# Editing a nanobody against ribosomal protein bS20

A histidine wedged between two arginines is the most distinctive residue at this largely helical site on bS20, a small ribosomal subunit protein from a Poribacteria bacterium. The binder is a nanobody of 125 residues. All structures and outcomes here are computed, with nothing measured at the bench.

Target: MLRLSARRPEEKFSKGVFVLHRQSAKKHARADKAKRNRNRHRKATLRTVMKQAEIALAEGNVETAQELCRTTTSLLDRAASKGVIKKGTANRQKSRLISKLHALTAEAA

Starting nanobody: QVQLVESGGGSVQAGGSLRLSCAASGSTDDILAVGWFRQAPGKEREGVAALLLEIRLAYYADSVKGRFTVSLDNAKNTVYLQMNSLKPEDTALYYCAALGPDGDAGLDPKNYAYWGQGTQVTVSA

Co-folded model of the target and the binder:
């Protein structure tokens, strides 16, 4: 489930309503930009760590793969929780990585 | 938008240590990662280490793994490269570089958008 909370305008009733509206619009614009930047960073971080996990799995580097899969799992959960990706997508990616890690660790044993 | 200044280079005997600094200024919120690269005369620029800033995950080239450590001082917007057990083959011009939001972190210099001017490291036998 994509959890995008509706943006809640900060409303203050005062004699300076026009000024507060301008400040609220300015605050919303900066908040929207900051949120887009954080989401971009989360996606880029996730993409990078998943790529490095795949490389470690392909190279048979068990120790690196274990660490990166743990990190990737945590990042996928956070991204789903924050609505950056769908929960179903996160679950499929985790399952795929865990299956590859299990195959690698069974082979190395 | 992002300015990077390297420092800490110099000459050292084999087995010695140096710590390089990469001070970042400007729009540092846009930086996903900082990488260290080096270029020896007549060779192509190669990746040495990279640090993914949000989660402090470090990557190292095999040739420096165990000898070099990358770290971040958030308060100073500075990334460090601690180089231990230096060898003559580590002699090179060292660059720091910053990855923008659309790049993939790692050791490929083509992915990095912002570059410092470099600092020379010379390791004598």
């Amino acid at each position: 489930m994509l959890r995008l909370s509706a943006r809640r305008p900060e409303e203050k009733f005062s004699k300076g309503v026009f000024v507060l509206h301008r400040q609220s619009a300015k605050k919303h614009a900066r908040a929207d930009k900051a949120k887009r930047n954080r989401n971009r960073h989360r996606k880029a971080t996730l993409r990078t760590v998943m790529k490095q996990a795949e490389i470690a799995l392909a190279e048979g580097n068990v120790e690196t793969a274990q660490e990166l899969c743990r990190t990737t799992t945590s990042l996928l959960d956070r991204a789903a929780s924050k609505g950056v990706i769908k929960k179903g997508t996160a679950n499929r990616q985790k399952s795929r990585l865990i299956s590859k890690l299990h195959a690698l660790t069974a082979e190395a044993a | 938008q992002v300015q990077l200044v390297e420092s800490g280079g110099g000459s050292v005997q084999a087995g010695g240590s140096l710590r390089l600094s990469c001070a970042a200024s400007g729009s540092t919120d846009d930086i996903l990662a900082v990488g260290w690269f080096r270029q020896a005369p007549g060779k192509e620029r190669e990746g040495v280490a990279a640090l993914l800033l949000e989660i402090r995950l470090a990557y190292y080239a095999d040739s420096v793994k165990g000898r070099f450590t990358v770290s971040l001082d958030n308060a100073k917007n500075t990334v460090y490269l601690q180089m231990n057990s230096l060898k003559p083959e580590d002699t090179a011009l060292y660059y720091c570089a910053a990855l923008g939001p659309d790049g993939d972190a790692g050791l490929d210099p083509k992915n990095y958008a912002y570059w410092g001017q470099g600092t020379q490291v010379t390791v004598s036998a």

Numbering runs sequentially along each chain and follows no antibody scheme. Edited residues always belong to the binder, and the residues they touch belong to the target. Each step is compared with the reference, the best design so far, and its edits are carried forward only if it becomes the new reference.

## Step 1: p.Asp102Ser, p.Asp104Trp and p.Ala105His

In CDR3, Asp102 grazes Arg47, Asp104 forms salt bridges with Arg47 and Lys51, and Ala105 rests on Thr48 with a backbone hydrogen bond. Introduce these edits and you get a decline in predicted binding. No reliable pose emerges. Removing acids and adding bulk beside a basic patch may both contribute.

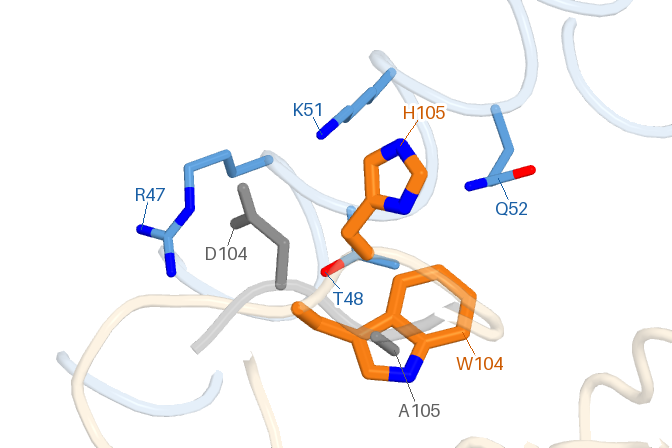
Edits p.Asp104Trp and p.Ala105His are overlaid on the earlier pose near Arg47, Thr48 and Lys51, with old side chains gray, new ones orange and target residues blue. Dashes in these pictures mark polar contacts in a single prediction; the discussion ignores those that don't recur across predictions.

## Step 2: p.Asp29Leu and p.Ile31Arg

In CDR1, Asp29 makes a backbone hydrogen bond to His41, which Ile31 only brushes. The pair weakens modelled binding and leaves the pose uncertain. An arginine may be unwelcome near this already positive stretch of the target.

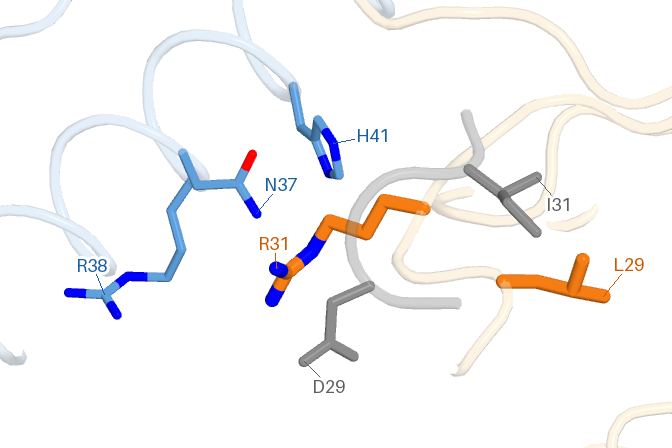
Edits p.Asp29Leu and p.Ile31Arg are overlaid on the earlier pose near Asn37, Arg38 and His41.

## Step 3: p.Asp30His, p.Leu52Phe and p.Gly103Ser

Asp30 lightly touches Asn37 and His41, Leu52 in CDR2 lies against Thr48, and Gly103 skims Arg47 and Thr48. Where these edits are made, predicted affinity slips. Without a dependable pose, contacts cannot tell us which edit is responsible.

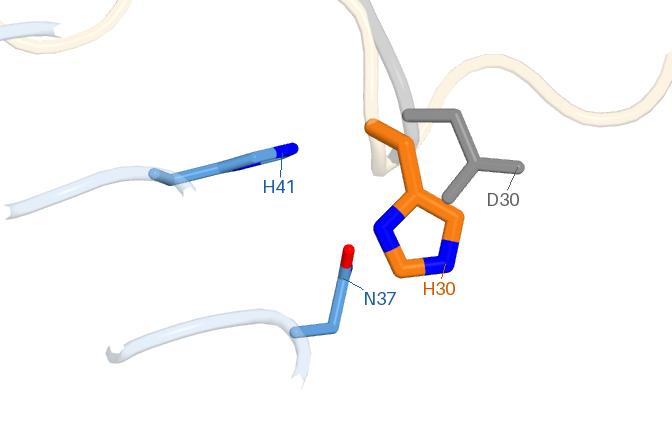
Edit p.Asp30His is overlaid on the earlier pose beside Asn37 and His41.

## Step 4: p.Leu52Gly and p.Tyr59Leu

Leu52 covers Thr48, while Tyr59 leans on Gln52. These edits are predicted to weaken binding, and the complex cannot be placed confidently. Glycine offers no side chain to cover Thr48, a plausible cost.

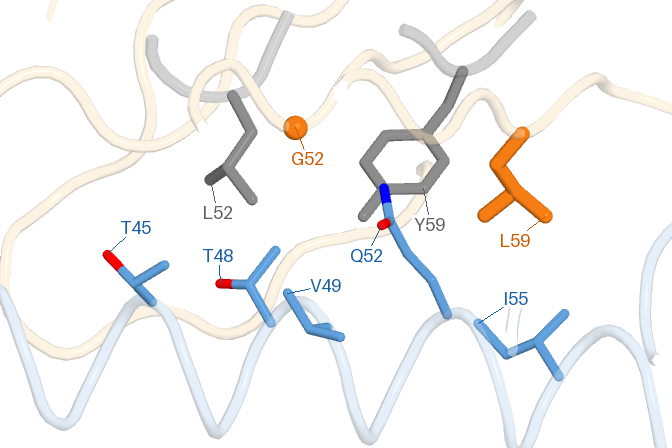
Edits p.Leu52Gly and p.Tyr59Leu are shown with the target's Thr48, Val49 and Gln52.

## Step 5: p.Ile31Gly, p.Leu52Ile and p.Tyr59Phe

Ile31 is at the fringe of His41, Leu52 meets Thr48, and Tyr59 meets Gln52. What this variant does to predicted binding is essentially nothing, so the reference stands. Each new residue keeps its predecessor's contact, suggesting that neither the Ile31 side chain nor the Tyr59 hydroxyl contributes much.

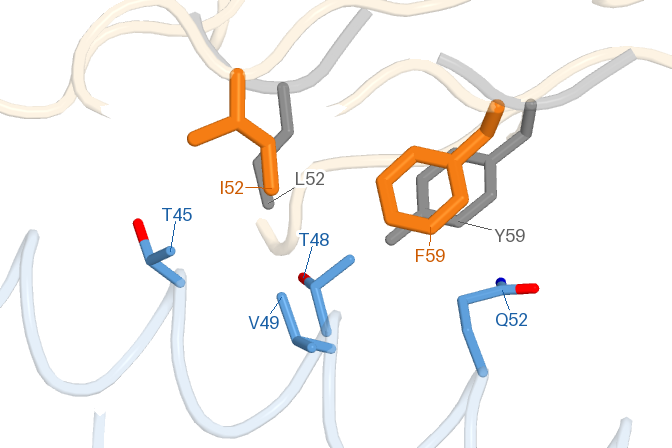
Edits p.Leu52Ile and p.Tyr59Phe are shown with the target's Thr48 and Gln52.

## Step 6: p.Glu54Ser, p.Ile55Thr and p.Tyr59Asn

Glu54 hydrogen-bonds to Thr45, Ile55 sits against Thr45 and Leu75, and Tyr59 contacts Gln52. Make these edits and computed binding declines, with no trustworthy pose. Small polar side chains probably lack the reach and nonpolar surface of those they replace.

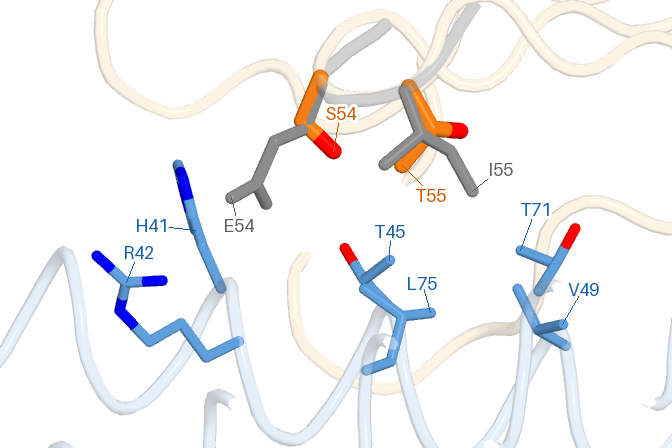
Edits p.Glu54Ser and p.Ile55Thr are overlaid on the earlier pose near Arg42, Thr45 and Leu75.

## Step 7: p.Leu52Thr and p.Glu54His

Leu52 rests on Thr48, and Glu54 hydrogen-bonds to Thr45. The combination lowers predicted binding, and the pose is unresolved. Threonine offers less nonpolar surface, while histidine gives up a negative charge near the target's Arg42. Either could matter.

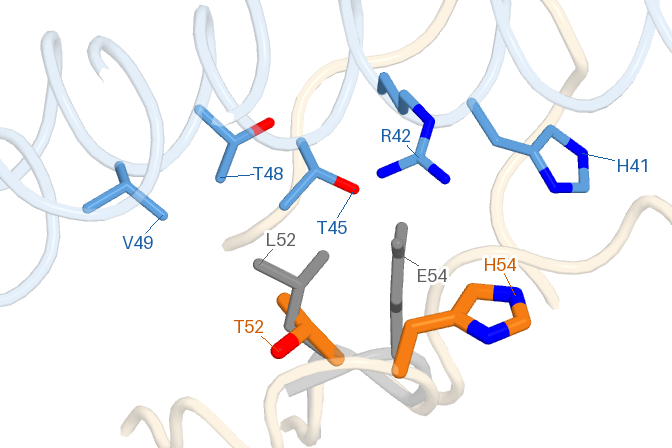
Edits p.Leu52Thr and p.Glu54His are overlaid on the earlier pose near Arg42, Thr45 and Thr48.

## Step 8: p.Leu52Phe and p.Ala105Gly

Leu52 and Ala105 both lie against Thr48, with Ala105 adding a backbone hydrogen bond. With these edits, predicted affinity climbs, and the variant becomes the reference.

Phe52 spans Thr48 and Val49, and the Gly105 backbone bonds to Gln52. Elsewhere, the binder's Leu57 gains Thr71, Leu32 trades Thr45 for His41, and Asp29 loses its bond to His41. The ring plausibly covers more nonpolar surface while glycine lets CDR3 resettle. Phe52 also appeared in step 3, so its company evidently matters.

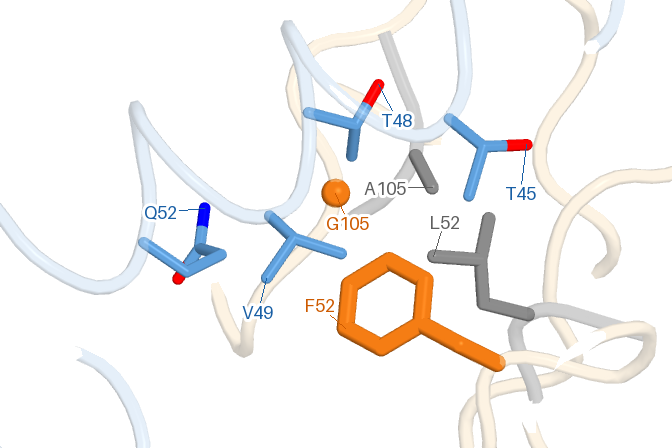
Edits p.Leu52Phe and p.Ala105Gly are shown with the target's Thr48, Val49 and Gln52.

## Step 9: p.Phe52Tyr, p.Tyr59Leu and p.Gly103Ala

Phe52 covers Thr48 and Val49, Tyr59 now meets Leu68, and the Gly103 backbone bonds to Arg47. The trio is predicted to strengthen binding and gives us a new reference.

All these contacts persist, and the binder's Asp102 adds a backbone hydrogen bond to Arg47. Leucine may suit Leu68, and alanine may steady the loop, but neither is tested alone. Leu59's presence in step 4 makes Gly52 the likelier culprit there.

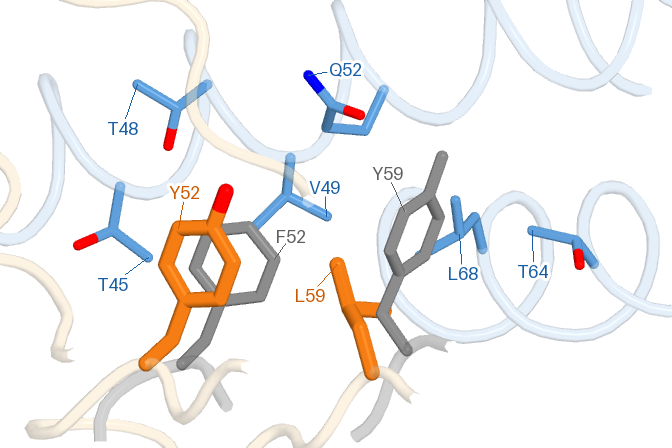
Edits p.Phe52Tyr and p.Tyr59Leu are shown with the target's Thr48, Val49 and Leu68.

## Step 10: p.Leu57Phe, p.Asp104Gly and p.Gly106Gln

Leu57 nestles against Val49 and Thr71. Asp104 has a salt bridge to Arg47, contact with Lys51 and a backbone bond to Gln52, which Gly106 grazes. What this variant does to modelled binding is reduce it sharply. No credible pose remains. Crowding at position 57 and loss of the acid are both reasonable suspects.

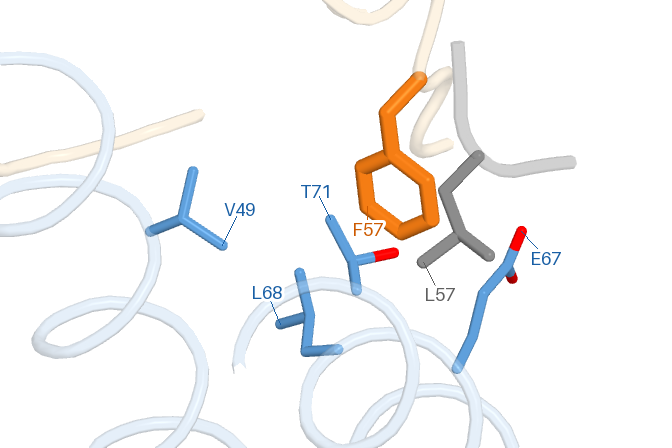
Edit p.Leu57Phe is shown with the target's Val49, Leu68 and Thr71.

## Step 11: p.Asp29Phe, p.Asp30Tyr and p.Pro101Glu

In this reference, backbone hydrogen bonds link Asp29 to His41 and Pro101 to Arg47, while Asp30 brushes His41. Introduce these edits and you get no real shift in predicted binding, so the reference stays.

The pose does move. Phe29 finds no steady partner, and Tyr30 lies on His41. Glu101 keeps the Arg47 bond and settles against Arg40 and His41, with a salt bridge to the former and a hydrogen bond to the latter. The binder's Lys65 also bonds to Thr64. Extra contacts need not mean a better interface, perhaps because exposed polar groups must shed water to make them.

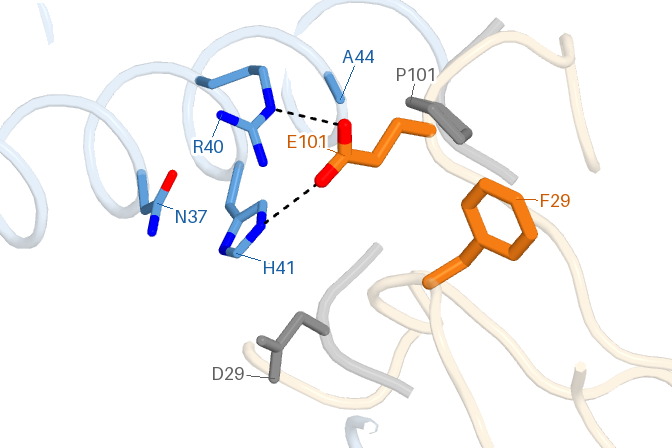
Edits p.Asp29Phe and p.Pro101Glu are shown with the target's Asn37, Arg40 and His41.

## Step 12: p.Asp30Thr and p.Gly106Glu

Asp30 and Gly106 make only glancing contact, with His41 and Gln52 respectively. These edits weaken computed binding. Thr30 stays marginal, Glu106 forms a salt bridge with Lys51, and the binder's Asp102 forms one with Arg40. However, the backbone bonds from Asp102 to Arg47 and Asp104 to Gln52 disappear, so the new charge pairs may come at the expense of the loop's fit.

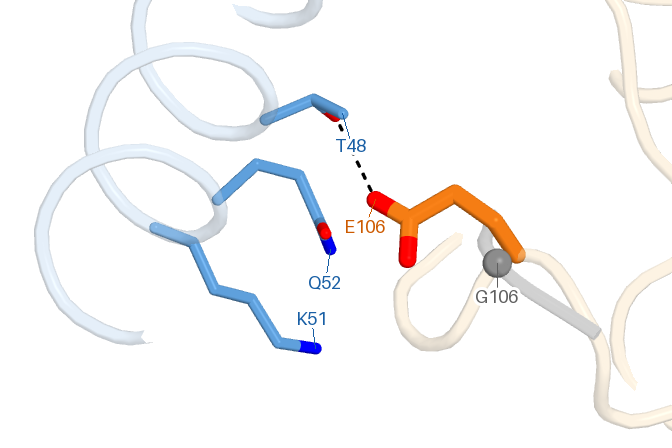
Edit p.Gly106Glu is shown near Lys51 and Gln52, with the earlier binder overlaid on the new pose.

## Step 13: p.Leu32Arg and p.Ala103Ser

Leu32 sits against His41 and Ala44, and the Ala103 backbone bonds to Arg47. Where these edits are made, predicted affinity falls steeply, with no convincing pose. A long, positive side chain seems ill suited to a nonpolar contact among basic residues, although Ser103 also featured in the decline at step 3.

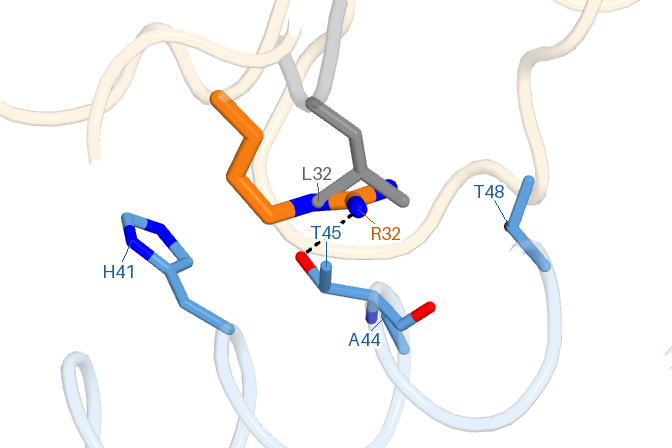
Edit p.Leu32Arg is shown with the target's His41, Ala44 and Thr45.

## Step 14: p.Asp30Leu and p.Leu57Lys

Asp30 skims His41, and Leu57 contacts Val49 and Thr71. The pair is predicted to weaken binding. Leu30 has no stable contact. Lys57 keeps Thr71 and forms a salt bridge with Glu67 but leaves Val49, while the binder's Asp102 loses its backbone bond to Arg47. The charge pair may be poor compensation for the lost nonpolar packing.

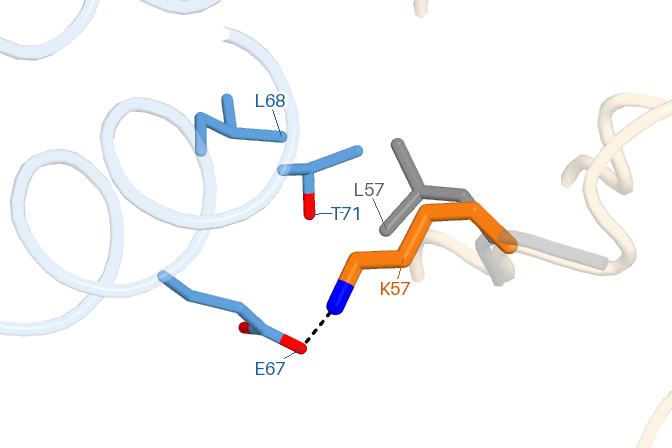
Edit p.Leu57Lys is shown near Glu67 and Thr71, with the earlier binder overlaid on the new pose.

## Step 15: p.Ile55Tyr, p.Asp104Glu and p.Gly105Leu

Ile55 rests on Thr45 and Leu75, Asp104 engages Arg47, Lys51 and Gln52, and the Gly105 backbone bonds to Gln52. The effect on modelled binding is a large reduction, and the pose cannot be pinned down. Every edit enlarges a side chain at the interface, so crowding is a plausible cause.

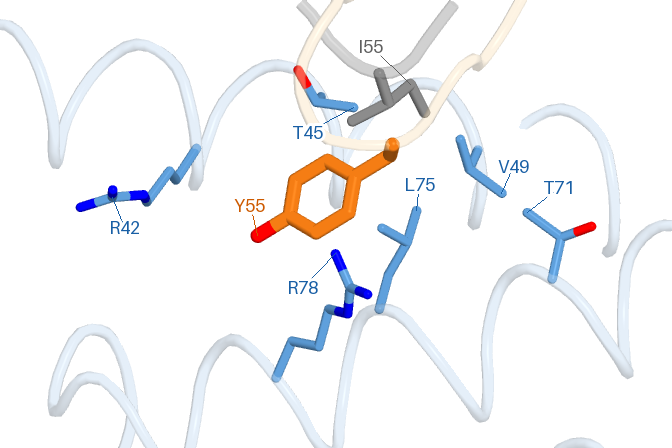
Edit p.Ile55Tyr is shown with the target's Thr45, Val49 and Leu75.

## Step 16: p.Leu32Ile and p.Tyr52Phe

Leu32 contacts His41 and Ala44, while Tyr52 covers Thr48 and Val49. Introduce these edits and you get an improvement in predicted binding, making this the reference.

Both positions keep their partners. In CDR3, Pro101 now lies against Arg40 and His41, and Asp102 forms a salt bridge with Arg40. The backbone bonds lost in step 12 go here too, so their loss alone cannot explain that decline. Subtle reshaping may seat the binder better, but the contacts do not say which edit helps.

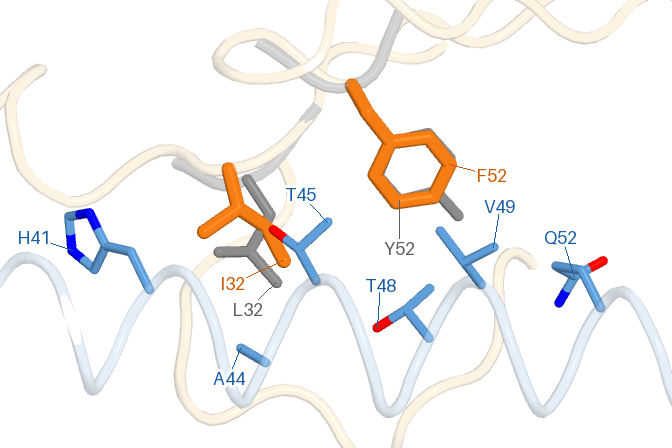
Edits p.Leu32Ile and p.Tyr52Phe are shown with the target's His41, Ala44, Thr48 and Val49.

## Step 17: p.Ala103Gly and p.Asp104Gly

Ala103 bonds to Arg47 through its backbone, and Asp104 now only grazes Arg47 and Lys51. The pair greatly weakens predicted binding. Gly103 keeps the Arg47 bond and Gly104 gains a backbone bond to Thr48, so contacts do not explain the drop. A run of glycines may leave CDR3 too flexible, or the acid may help through longer-range attraction.

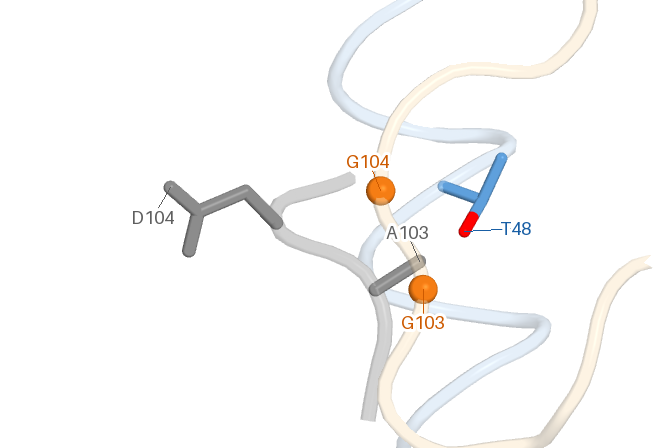
Edits p.Ala103Gly and p.Asp104Gly are shown with the target's Thr48.

## What this target wants from a binder

The best design comes from step 16 and carries p.Leu32Ile, p.Leu52Phe, p.Tyr59Leu, p.Gly103Ala and p.Ala105Gly. It is predicted to bind far better than the start, with moderate confidence in the modelled interface.

Final nanobody: QVQLVESGGGSVQAGGSLRLSCAASGSTDDIIAVGWFRQAPGKEREGVAALFLEIRLALYADSVKGRFTVSLDNAKNTVYLQMNSLKPEDTALYYCAALGPDADGGLDPKNYAYWGQGTQVTVSA

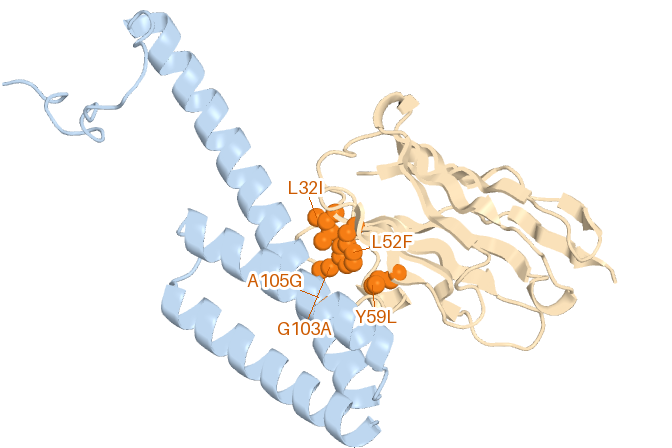
The final complex has the target in pale blue, the binder in pale orange and side chains that differ from the start as orange spheres.

The predictions favor nonpolar packing along the target's helices. An aromatic ring at binder position 52 covers Thr48 and Val49. Medium-sized aliphatic side chains surround it: Ile32 on His41 and Ala44, Ile55 on Leu75, Leu57 on Val49, Leu59 on Leu68, and Leu107 on Thr48 and Gln52.

Toward the target's basic residues, they favor acids and a compact CDR3. The binder's Glu54 pairs with Arg42, and Asp102 with Arg40. Pro101 lies on Arg40 and His41 and, like Ala103, bonds to Arg47 through its backbone. Asp104 appears worth keeping, since every variant replacing it fares worse, and positions 105 and 106 do best as glycine.

The predictions disfavor arginine in CDR1, small or polar replacements in the CDR2 packing patch, and bulk at positions 55, 57 and 104 to 106. Every step combines edits, so these preferences remain inferences, and a new salt bridge is no guarantee of better predicted binding.